# A Nanobody Against TsaB, Step by Step

The target is TsaB, the dimerization subunit of the bacterial tRNA threonylcarbamoyladenosine-modifying complex, here from Candidatus Levybacteria.

Target sequence: MRNLLIIDTSDNKTIKIALEIDGRKEIVISDSKKLKSQTCLITIKQILEKKNLKPEDLSEIKVNKGPGSFTGLRVGISIANTFSHFLKIPVNGRKIGEIEEPVYN

Starting nanobody: QVQLVESGGGLVQAGGSLRLSCAASGYTSGILGMGWYRQAPGKERELVAGILLILGSTYYADSVKGRFTISRDNAKNTVYLQMNSLKPEDTAVYYCAAITVDRGGKPYWGQGTQVTVSS

Structure prediction before any mutation:
């Protein structure tokens, strides 16, 4: 069973989260006047709960590393790297624990 | 900036218990996750236990499952590692790590605390 989380916070006004389970994708787009890591994490929690999944059930994460806004990119990248470091989930095909780095505008 | 200070290490006999603490200070509202790594002489640093602070998810290495418990005191910005049924193989320097938004996902590390388990 392949559970892929897709995170795109490259734009500082939107949060785009997708969950792909064995090739079936569900997308959530949230408008935010202030992009915050807490809002992004809550959105991730909600999309996972809808499918009866926990973060530790994720197989991999894809995160948009840019180019994009400084504030926006840091949110998504930091969340992805947190999952990699503390749940041992690979990010963007990288070795577990390797830090994904942003490409800013 | 975040500073991490570990405490609670020491010498204990096999079968004993220790509780490690990691107190975070500074920009603590931006912390996304915290965890404990350990490094024994001649070995690579390995993740022992991790916790995602908002999501509450936890991870344990197979070698410590059922014996170690990670927890958090939100009021004190402190993460704990309760280590029960300790084995000589658990001997290592234990490091606290934290990831925040302000460093793009690069972890902050504590200074380390020595845990020595004698047989």
């Amino acid at each position: 069973m392949r559970n892929l989380l897709i995170i795109d916070t490259s734009d500082n006004k939107t949060i785009k989260i997708a969950l792909e389970i064995d090739g079936r994708k569900e997308i959530v787009i949230s408008d935010s006047k202030k992009l915050k890591s807490q809002t992004c994490l809550i959105t991730i929690k909600q999309i996972l709960e809808k499918k009866n999944l926990k973060p530790e059930d994720l197989s991999e994460i894809k995160v948009n590393k840019g180019p994009g806004s400084f504030t926006g990119l840091r949110v998504g990248i930091s969340i992805a790297n947190t999952f990699s470091h503390f749940l041992k989930i690979p990010v963007n095909g990288r070795k577990i624990g390797e830090i994904e780095e942003p490409v800013y505008n | 900036q975040v500073q991490l200070v570990e405490s609670g290490g020491g010498l204990v006999q096999a079968g004993g218990s220790l509780r490690l603490s990691c107190a975070a200070s500074g920009y603590t509202s931006g912390i996304l996750g915290m965890g404990w790594y350990r490094q024994a002489p001649g070995k690579e640093r390995e993740l022992v236990a991790g916790i995602l602070l908002i999501l509450g998810s936890t991870y344990y290495a197979d070698s410590v499952k059922g014996r170690f418990t990670i927890s958090r005191d939100n009021a004190k910005n402190t993460v704990y590692l309760q280590m029960n049924s300790l084995k000589p193989e658990d001997t290592a320097v234990y490091y606290c790590a934290a990831i925040t938004v302000d460093r793009g996902g690069k972890p902050y590390w504590g200074q380390g605390t020595q845990v020595t388990v004698s047989s």

Every structure, contact and ranking below is computed by a structure prediction model; no assay has measured any of them. Residues are numbered sequentially along each chain as shown, not by an antibody scheme.

## Step 1: S57Y

Binder residue S57 lies in CDR2. Its small side chain touches the target's P55 and L87 and hydrogen-bonds to E56. The replacement puts a large aromatic side chain there.

S57Y is predicted to be beneficial, and Y57 enters the running best. The tyrosine still meets P55, E56 and L87, and adds F86. A likely reason is that an aromatic ring covers more of this largely nonpolar patch than serine can.

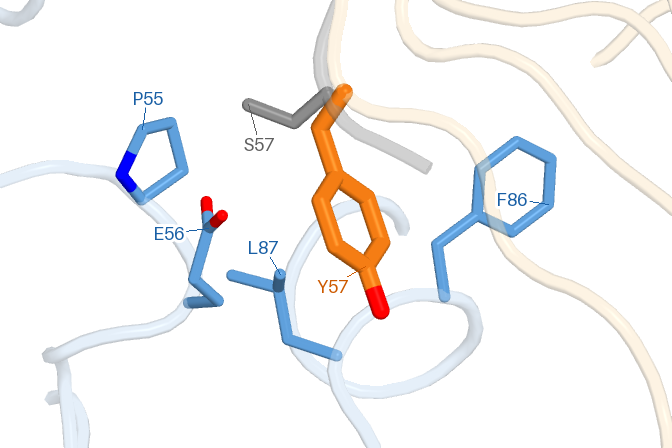
Close-up of S57Y, with the old side chain in gray, the new one in orange and the target's P55, E56, F86 and L87 in blue. Each close-up shows one of several predicted models, with close polar atoms joined by dashes; a bond that most other predictions lack is treated as absent in the text.

## Step 2: G33A/G50Y/L55F/G104E

G33 in CDR1 and G50 in CDR2 only graze the target's F86. L55, also in CDR2, rests against K45, P55 and F83, while G104 in CDR3 forms a backbone hydrogen bond to N81. The replacements add a methyl group, two aromatic rings and a negative charge.

The combination ranks far worse, so all four are dropped. Yet A33 and Y50 now contact F86 properly, F55 reaches L41 and I44 as well, and E104 gains several partners. Some contacts made by S29, L52 and I54 disappear, but the contact pattern as a whole does not explain so large a drop.

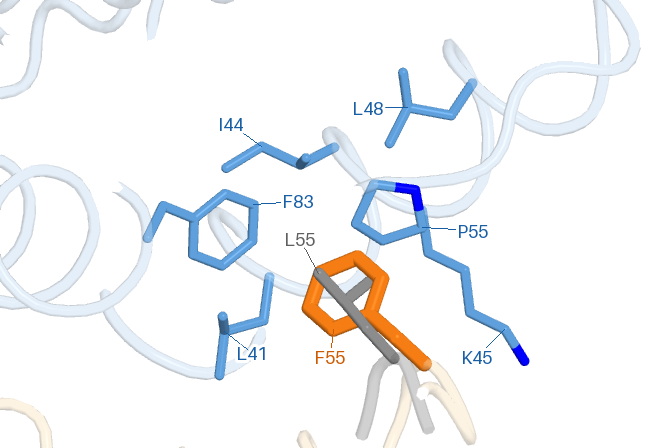
Close-up of L55F beside the target's L41, I44, K45, L48, P55 and F83.

## Step 3: I54V/Y57K/R103L/G105E

I54 in CDR2 sits on the target's Q38, L41 and I42, and Y57 covers P55, E56, F86 and L87. In CDR3, R103 lightly meets R74, and G105 lies close to S78 and T82. This step trims I54, swaps the ring at 57 for a charged chain, and changes both CDR3 residues.

Predicted affinity decreases sharply, and the running best stands. The model cannot place this variant reliably, so there are no new contacts to interpret. Losing the aromatic ring at 57 may contribute, but the step cannot separate the four effects.

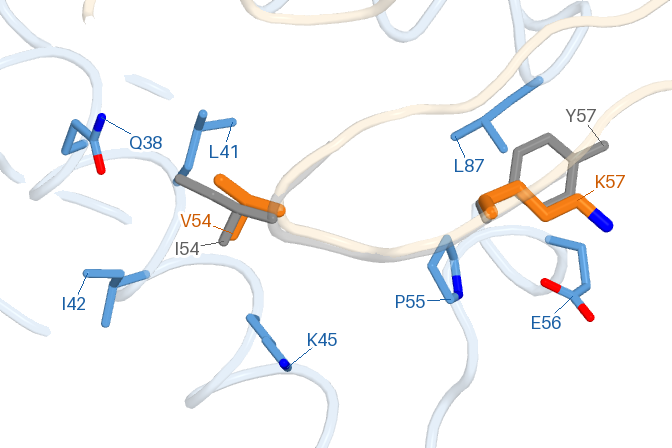
Close-up of Y57K and I54V near the target's Q38, L41, I42, K45, P55, E56 and L87.

## Step 4: G50M/L52Y/G105H/K106M

L52 in CDR2 rests on the target's F83 and F86. The other three residues have only marginal contacts: G50 with F86, G105 with S78 and T82, and K106 with I99. All four replacements bring a different size or polarity.

This set is expected to hurt badly, and none of it is kept. Again the predicted pose is too uncertain to read contacts from. One possibility is that the added bulk, especially where glycines were, is poorly accommodated.

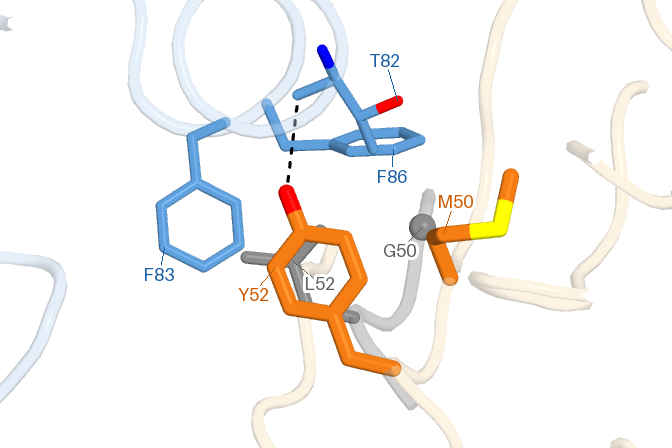
Close-up of L52Y and G50M with the target's T82, F83 and F86.

## Step 5: G50K/R103Y

Here G50, which skims F86, becomes a long, positively charged residue, and R103, which lightly meets R74, becomes aromatic.

The pair ranks worse than the running best, which is unchanged. K50 does hydrogen-bond to H85 and contact F86, while Y103 touches P102 and makes a backbone hydrogen bond to S78. Elsewhere, Y37 loses its hydrogen bond to H85 and L47 loses F86. The new contacts may not repay those losses.

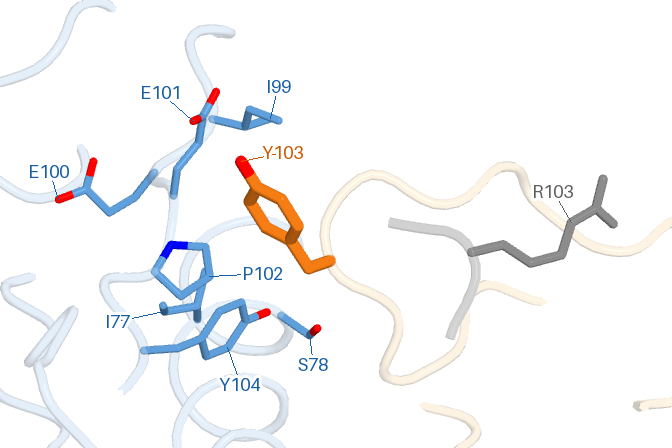
Close-up of R103Y, with the old binder laid onto the new pose, near the target's I77, S78, I99, E100, E101, P102 and Y104.

## Step 6: Y57T

This single replacement shortens Y57, which spans P55, E56, F86 and L87, to a small side chain that keeps a hydroxyl but has no ring.

Y57T is predicted to be deleterious, so Y57 stays. Threonine retains only E56. With nothing else changed, the result points to lost coverage of the nonpolar residues P55, F86 and L87.

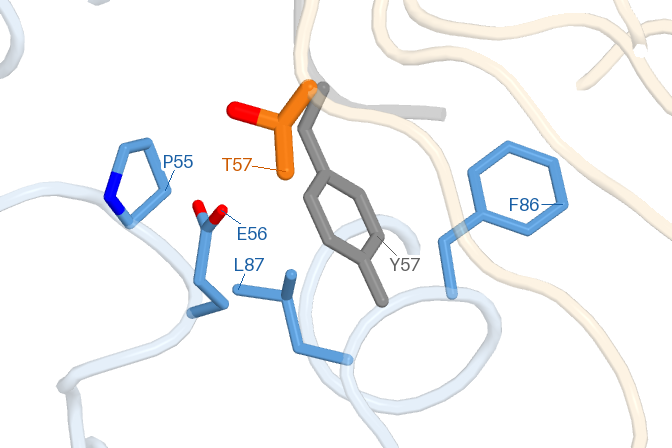
Close-up of Y57T beside the target's P55, E56, F86 and L87.

## Step 7: Y57F

The same position is tested again, this time keeping the ring and removing only the hydroxyl.

Y57F is predicted to be neutral, and the running best retains tyrosine. F57 touches the same four target residues. The ring therefore seems to matter here more than the hydroxyl.

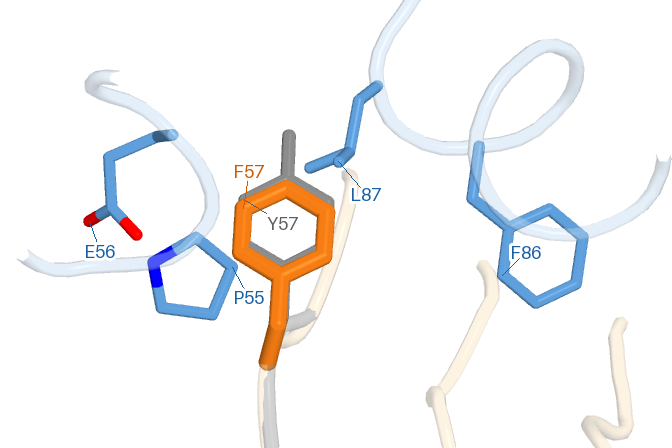
Close-up of Y57F beside the target's P55, E56, F86 and L87.

## Step 8: R103I

R103, at the CDR3 tip, has only a slight contact with the target's R74. Isoleucine removes its positive charge.

Predicted affinity hardly changes, and R103 remains. I103 has the same slight contact with R74, while S29 and I54 each lose one contact elsewhere. A side chain that meets so little of the target probably has little influence.

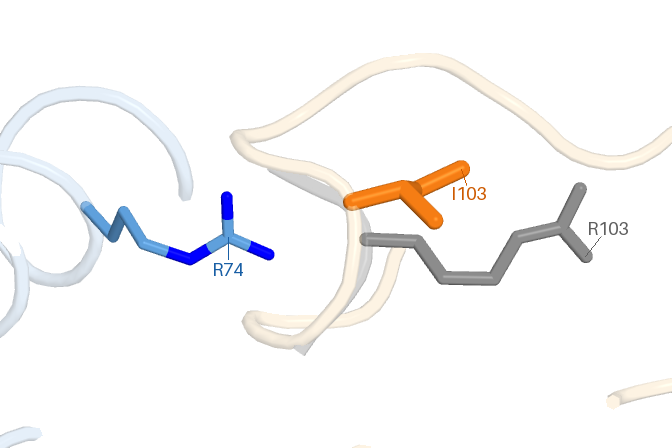
Close-up of R103I beside the target's R74.

## Step 9: L55V/R103K

L55 contacts K45, P55 and F83, and valine offers a slightly smaller nonpolar side chain. At 103, lysine keeps arginine's positive charge.

The pair ranks better, and both V55 and K103 join the running best. V55 touches the same three residues, while K103 has no stable contact with the target. The contacts do not explain the gain, nor does the step show which replacement provides it.

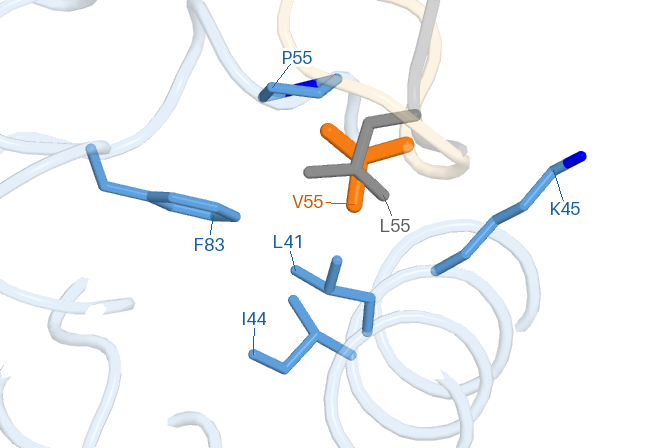
Close-up of L55V near the target's L41, I44, K45, P55 and F83.

## Step 10: G33A/I54Y/Y57D/D102G

G33 lightly meets F86, I54 covers Q38, L41 and I42, and Y57 holds its four-residue patch. D102 in CDR3 makes a backbone hydrogen bond to R74. The replacements enlarge 33 and 54, put a negative charge at 57 and strip the side chain from 102.

This combination is predicted to be deleterious and is set aside. D57 forms a salt bridge with K45, A33 touches F86, Y54 trades I42 for S37, and G102 keeps its backbone bond. One salt bridge may not make up for the aromatic coverage lost at 57.

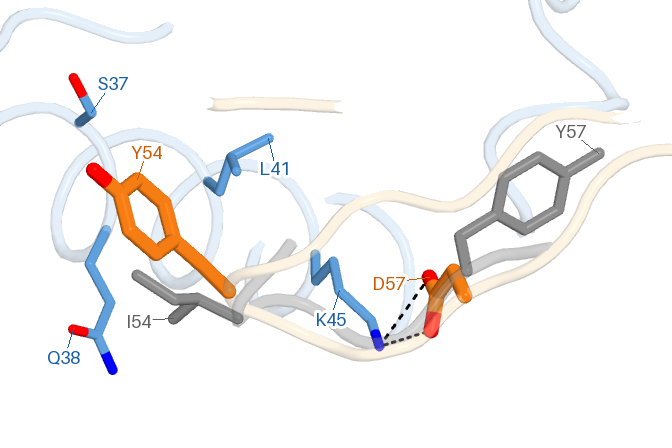
Close-up of I54Y and Y57D, with the old binder laid onto the new pose, near the target's S37, Q38, L41 and K45.

## Step 11: S29F/D102S/K106G/P107F

S29 in CDR1 has fleeting contacts with L35, S37 and Q38. D102 bonds to R74 through its backbone, while K106 and P107 have no stable target contact. The step adds rings at 29 and 107 and removes a charge from both 102 and 106.

The set is expected to help, and all four replacements join the running best. F29 settles on L35 and makes a backbone hydrogen bond to Q38, F107 meets H85, and S102 keeps the bond to R74. The two added aromatic contacts are a plausible source of the gain, though the effects remain unseparated.

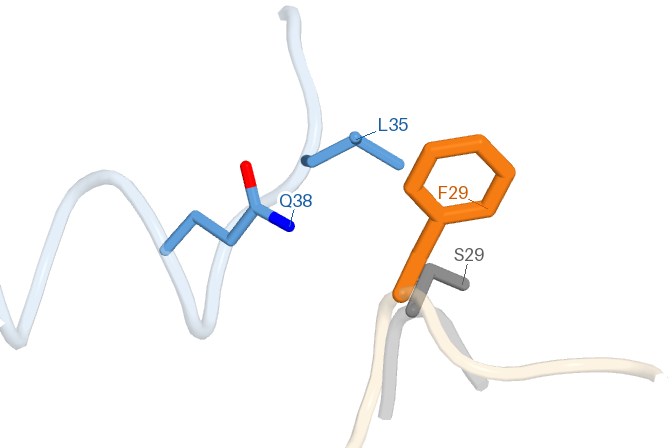
Close-up of S29F beside the target's L35 and Q38.

## Step 12: G33K/Y59F/S102F/G105K

G33 skims T82 and F86, Y59 in CDR2 touches F86 and K88, S102 bonds to R74 through its backbone, and G105 has no stable contact. Two glycines become lysines, Y59 loses its hydroxyl, and S102 gains a ring.

The result ranks far worse, and the running best is unchanged. No reliable pose emerges. Long, charged side chains in place of two glycines may be hard to accommodate, but no single replacement can be blamed.

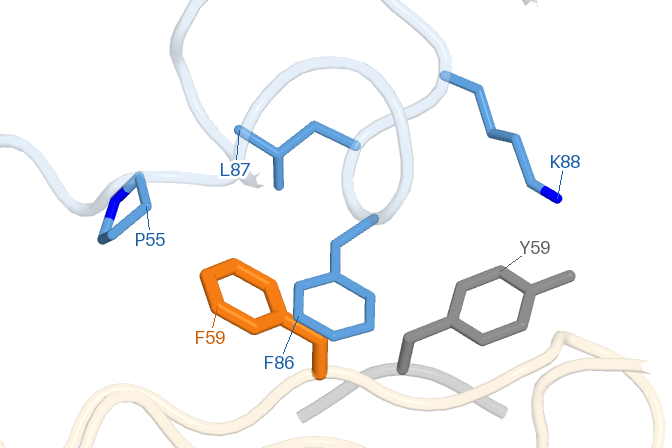
Close-up of Y59F near the target's P55, F86, L87 and K88.

## Step 13: L32S/L52V/I54T/K103Q

L32 in CDR1 covers S78, I79 and T82. L52 meets T82, F83, F86 and L87, I54 meets Q38, L41 and I42, and K103 now touches F70. The replacements are smaller or more polar at the first three positions and uncharged at 103.

Predicted affinity decreases, so none is kept. S32 hydrogen-bonds to T82 but loses S78 and I79; V52 loses F83 and F86; T54 loses L41; Q103 loses F70. The shared loss of nonpolar contact is a reasonable explanation.

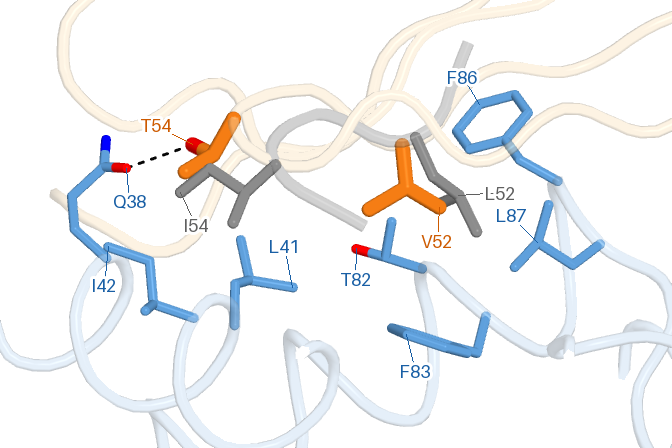
Close-up of L52V and I54T near the target's Q38, L41, I42, T82, F83, F86 and L87.

## Step 14: L53Y/Y59F

L53 in CDR2 only brushes L41, and Y59 contacts F86 and K88. One position gains a ring and hydroxyl; the other loses a hydroxyl.

The pair is expected to hurt, and L53 and Y59 stay. F59 gains P55 and L87 but gives up K88, while Y53 finds no stable contact. In CDR1, F29 loses L35, and L32 loses S78 and I79. Those distant losses may outweigh the local gains.

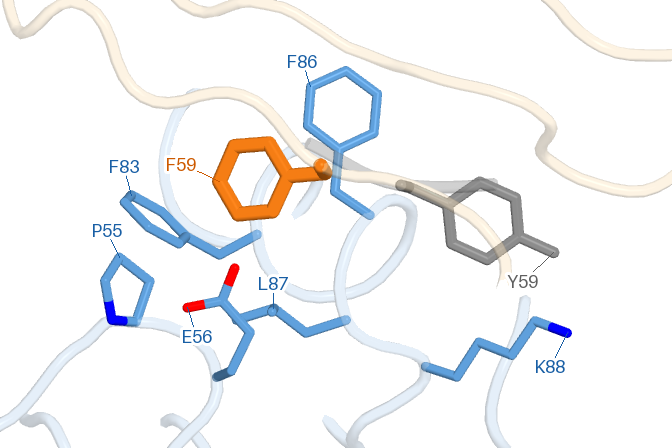
Close-up of Y59F near the target's P55, E56, F83, F86, L87 and K88.

## Step 15: F29I/G50I/Y57V/Y59F

F29 holds L35 and bonds to Q38 through its backbone, G50 grazes F86, Y57 covers its usual four residues, and Y59 meets F86 and K88. Three of the replacements are branched aliphatic residues; the fourth is phenylalanine.

The set ranks far worse and is discarded. I29 keeps L35 but not the bond to Q38, I50 gains F86, F59 swaps K88 for L87, and V57 retains only P55. The lost aromatic coverage at 57 probably contributes.

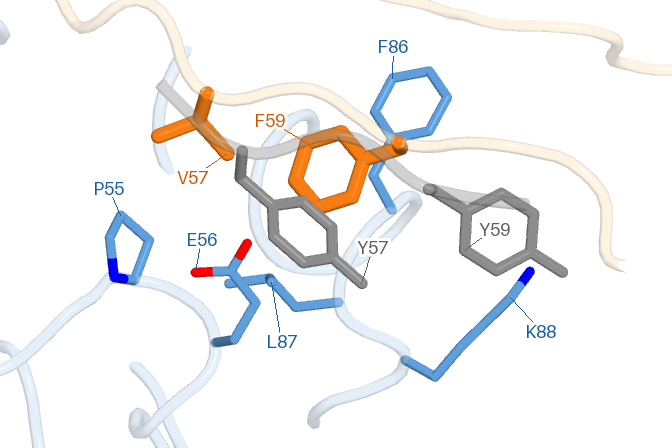
Close-up of Y57V and Y59F near the target's P55, E56, F86, L87 and K88.

## Step 16: Y27I/L32F/I54V/Y57K

Y27 in CDR1 has no stable target contact. L32 covers S78, I79 and T82, I54 covers Q38, L41 and I42, and Y57 holds its patch. The step enlarges 32, trims 54, and removes the rings at 27 and 57.

This set is predicted to be strongly deleterious, and the running best holds. With no dependable pose, the contacts offer no explanation. Lysine's lack of a ring at 57 is one possible factor among four.

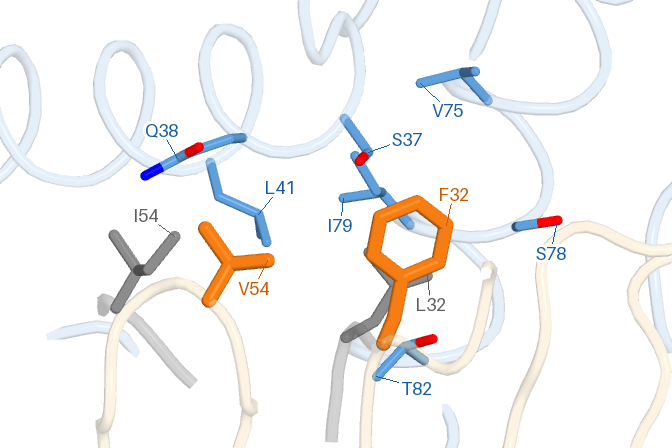
Close-up of L32F and I54V near the target's S37, Q38, L41, V75, S78, I79 and T82.

## Step 17: L32M/I54L/Y59P/G104D

L32 and I54 contact the target as before, Y59 meets F86 and K88, and G104 lightly touches R74. Two replacements are nonpolar swaps, one puts proline in place of an aromatic residue, and one adds a negative charge.

Predicted affinity falls sharply, and all four are dropped. M32 keeps every contact, L54 loses only I42, P59 loses K88, and D104 finds no stable partner. L47 and L52 also lose contacts. Proline's lack of an aromatic ring may matter, but the step cannot isolate it.

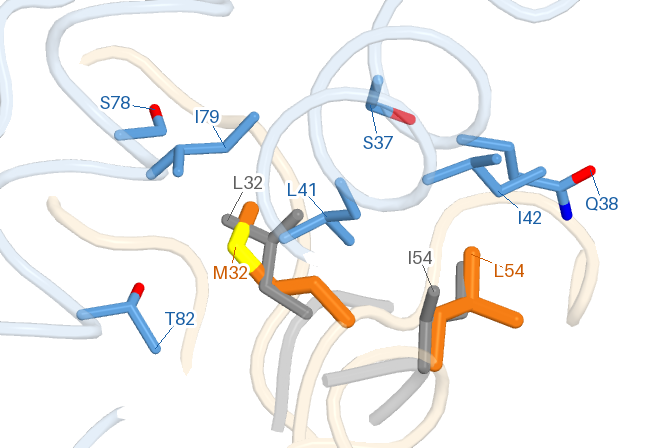
Close-up of L32M and I54L near the target's S37, Q38, L41, I42, S78, I79 and T82.

## The Final Design

The overall best is the running best from step 11, carrying S29F, L55V, S57Y, D102S, R103K, K106G and P107F. It ranks far better than the starting nanobody, with a confidently predicted interface.

Final nanobody: QVQLVESGGGLVQAGGSLRLSCAASGYTFGILGMGWYRQAPGKERELVAGILLIVGYTYYADSVKGRFTISRDNAKNTVYLQMNSLKPEDTAVYYCAAITVSKGGGFYWGQGTQVTVSS

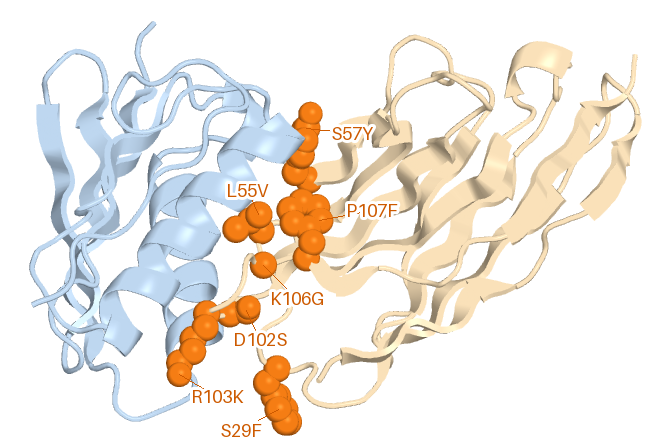
The whole final complex, with the target in pale blue, the binder in pale orange and the side chains that differ from the start as orange spheres.

## What This Target Wants From a Binder

The clearest lesson is at binder position 57. The predictions favor an aromatic side chain over the target's P55, E56, F86 and L87: tyrosine and phenylalanine rank alike, and threonine alone is worse. Lysine, aspartate and valine appear only in losing combinations.

Around it, the predictions favor keeping nonpolar L32 on S78, I79 and T82, L52 on T82, F83, F86 and L87, and I54 on Q38, L41 and I42. Every set that alters them ranks worse, though none tests them alone. Y59, over F86 and K88, carries the same doubt. Valine at 55 and phenylalanine at 29 and 107 arrive in winning sets, so they are promising but unproven individually.

Position 103 tolerates isoleucine, and lysine there belongs to a winning pair. At 102, serine is part of a winning set and keeps the backbone bond to R74. Replacing glycine at 33, 50, 104 or 105 occurs only in losing sets, so caution is sensible there. Above all, the predictions advise against trading broad nonpolar coverage for a single new polar contact.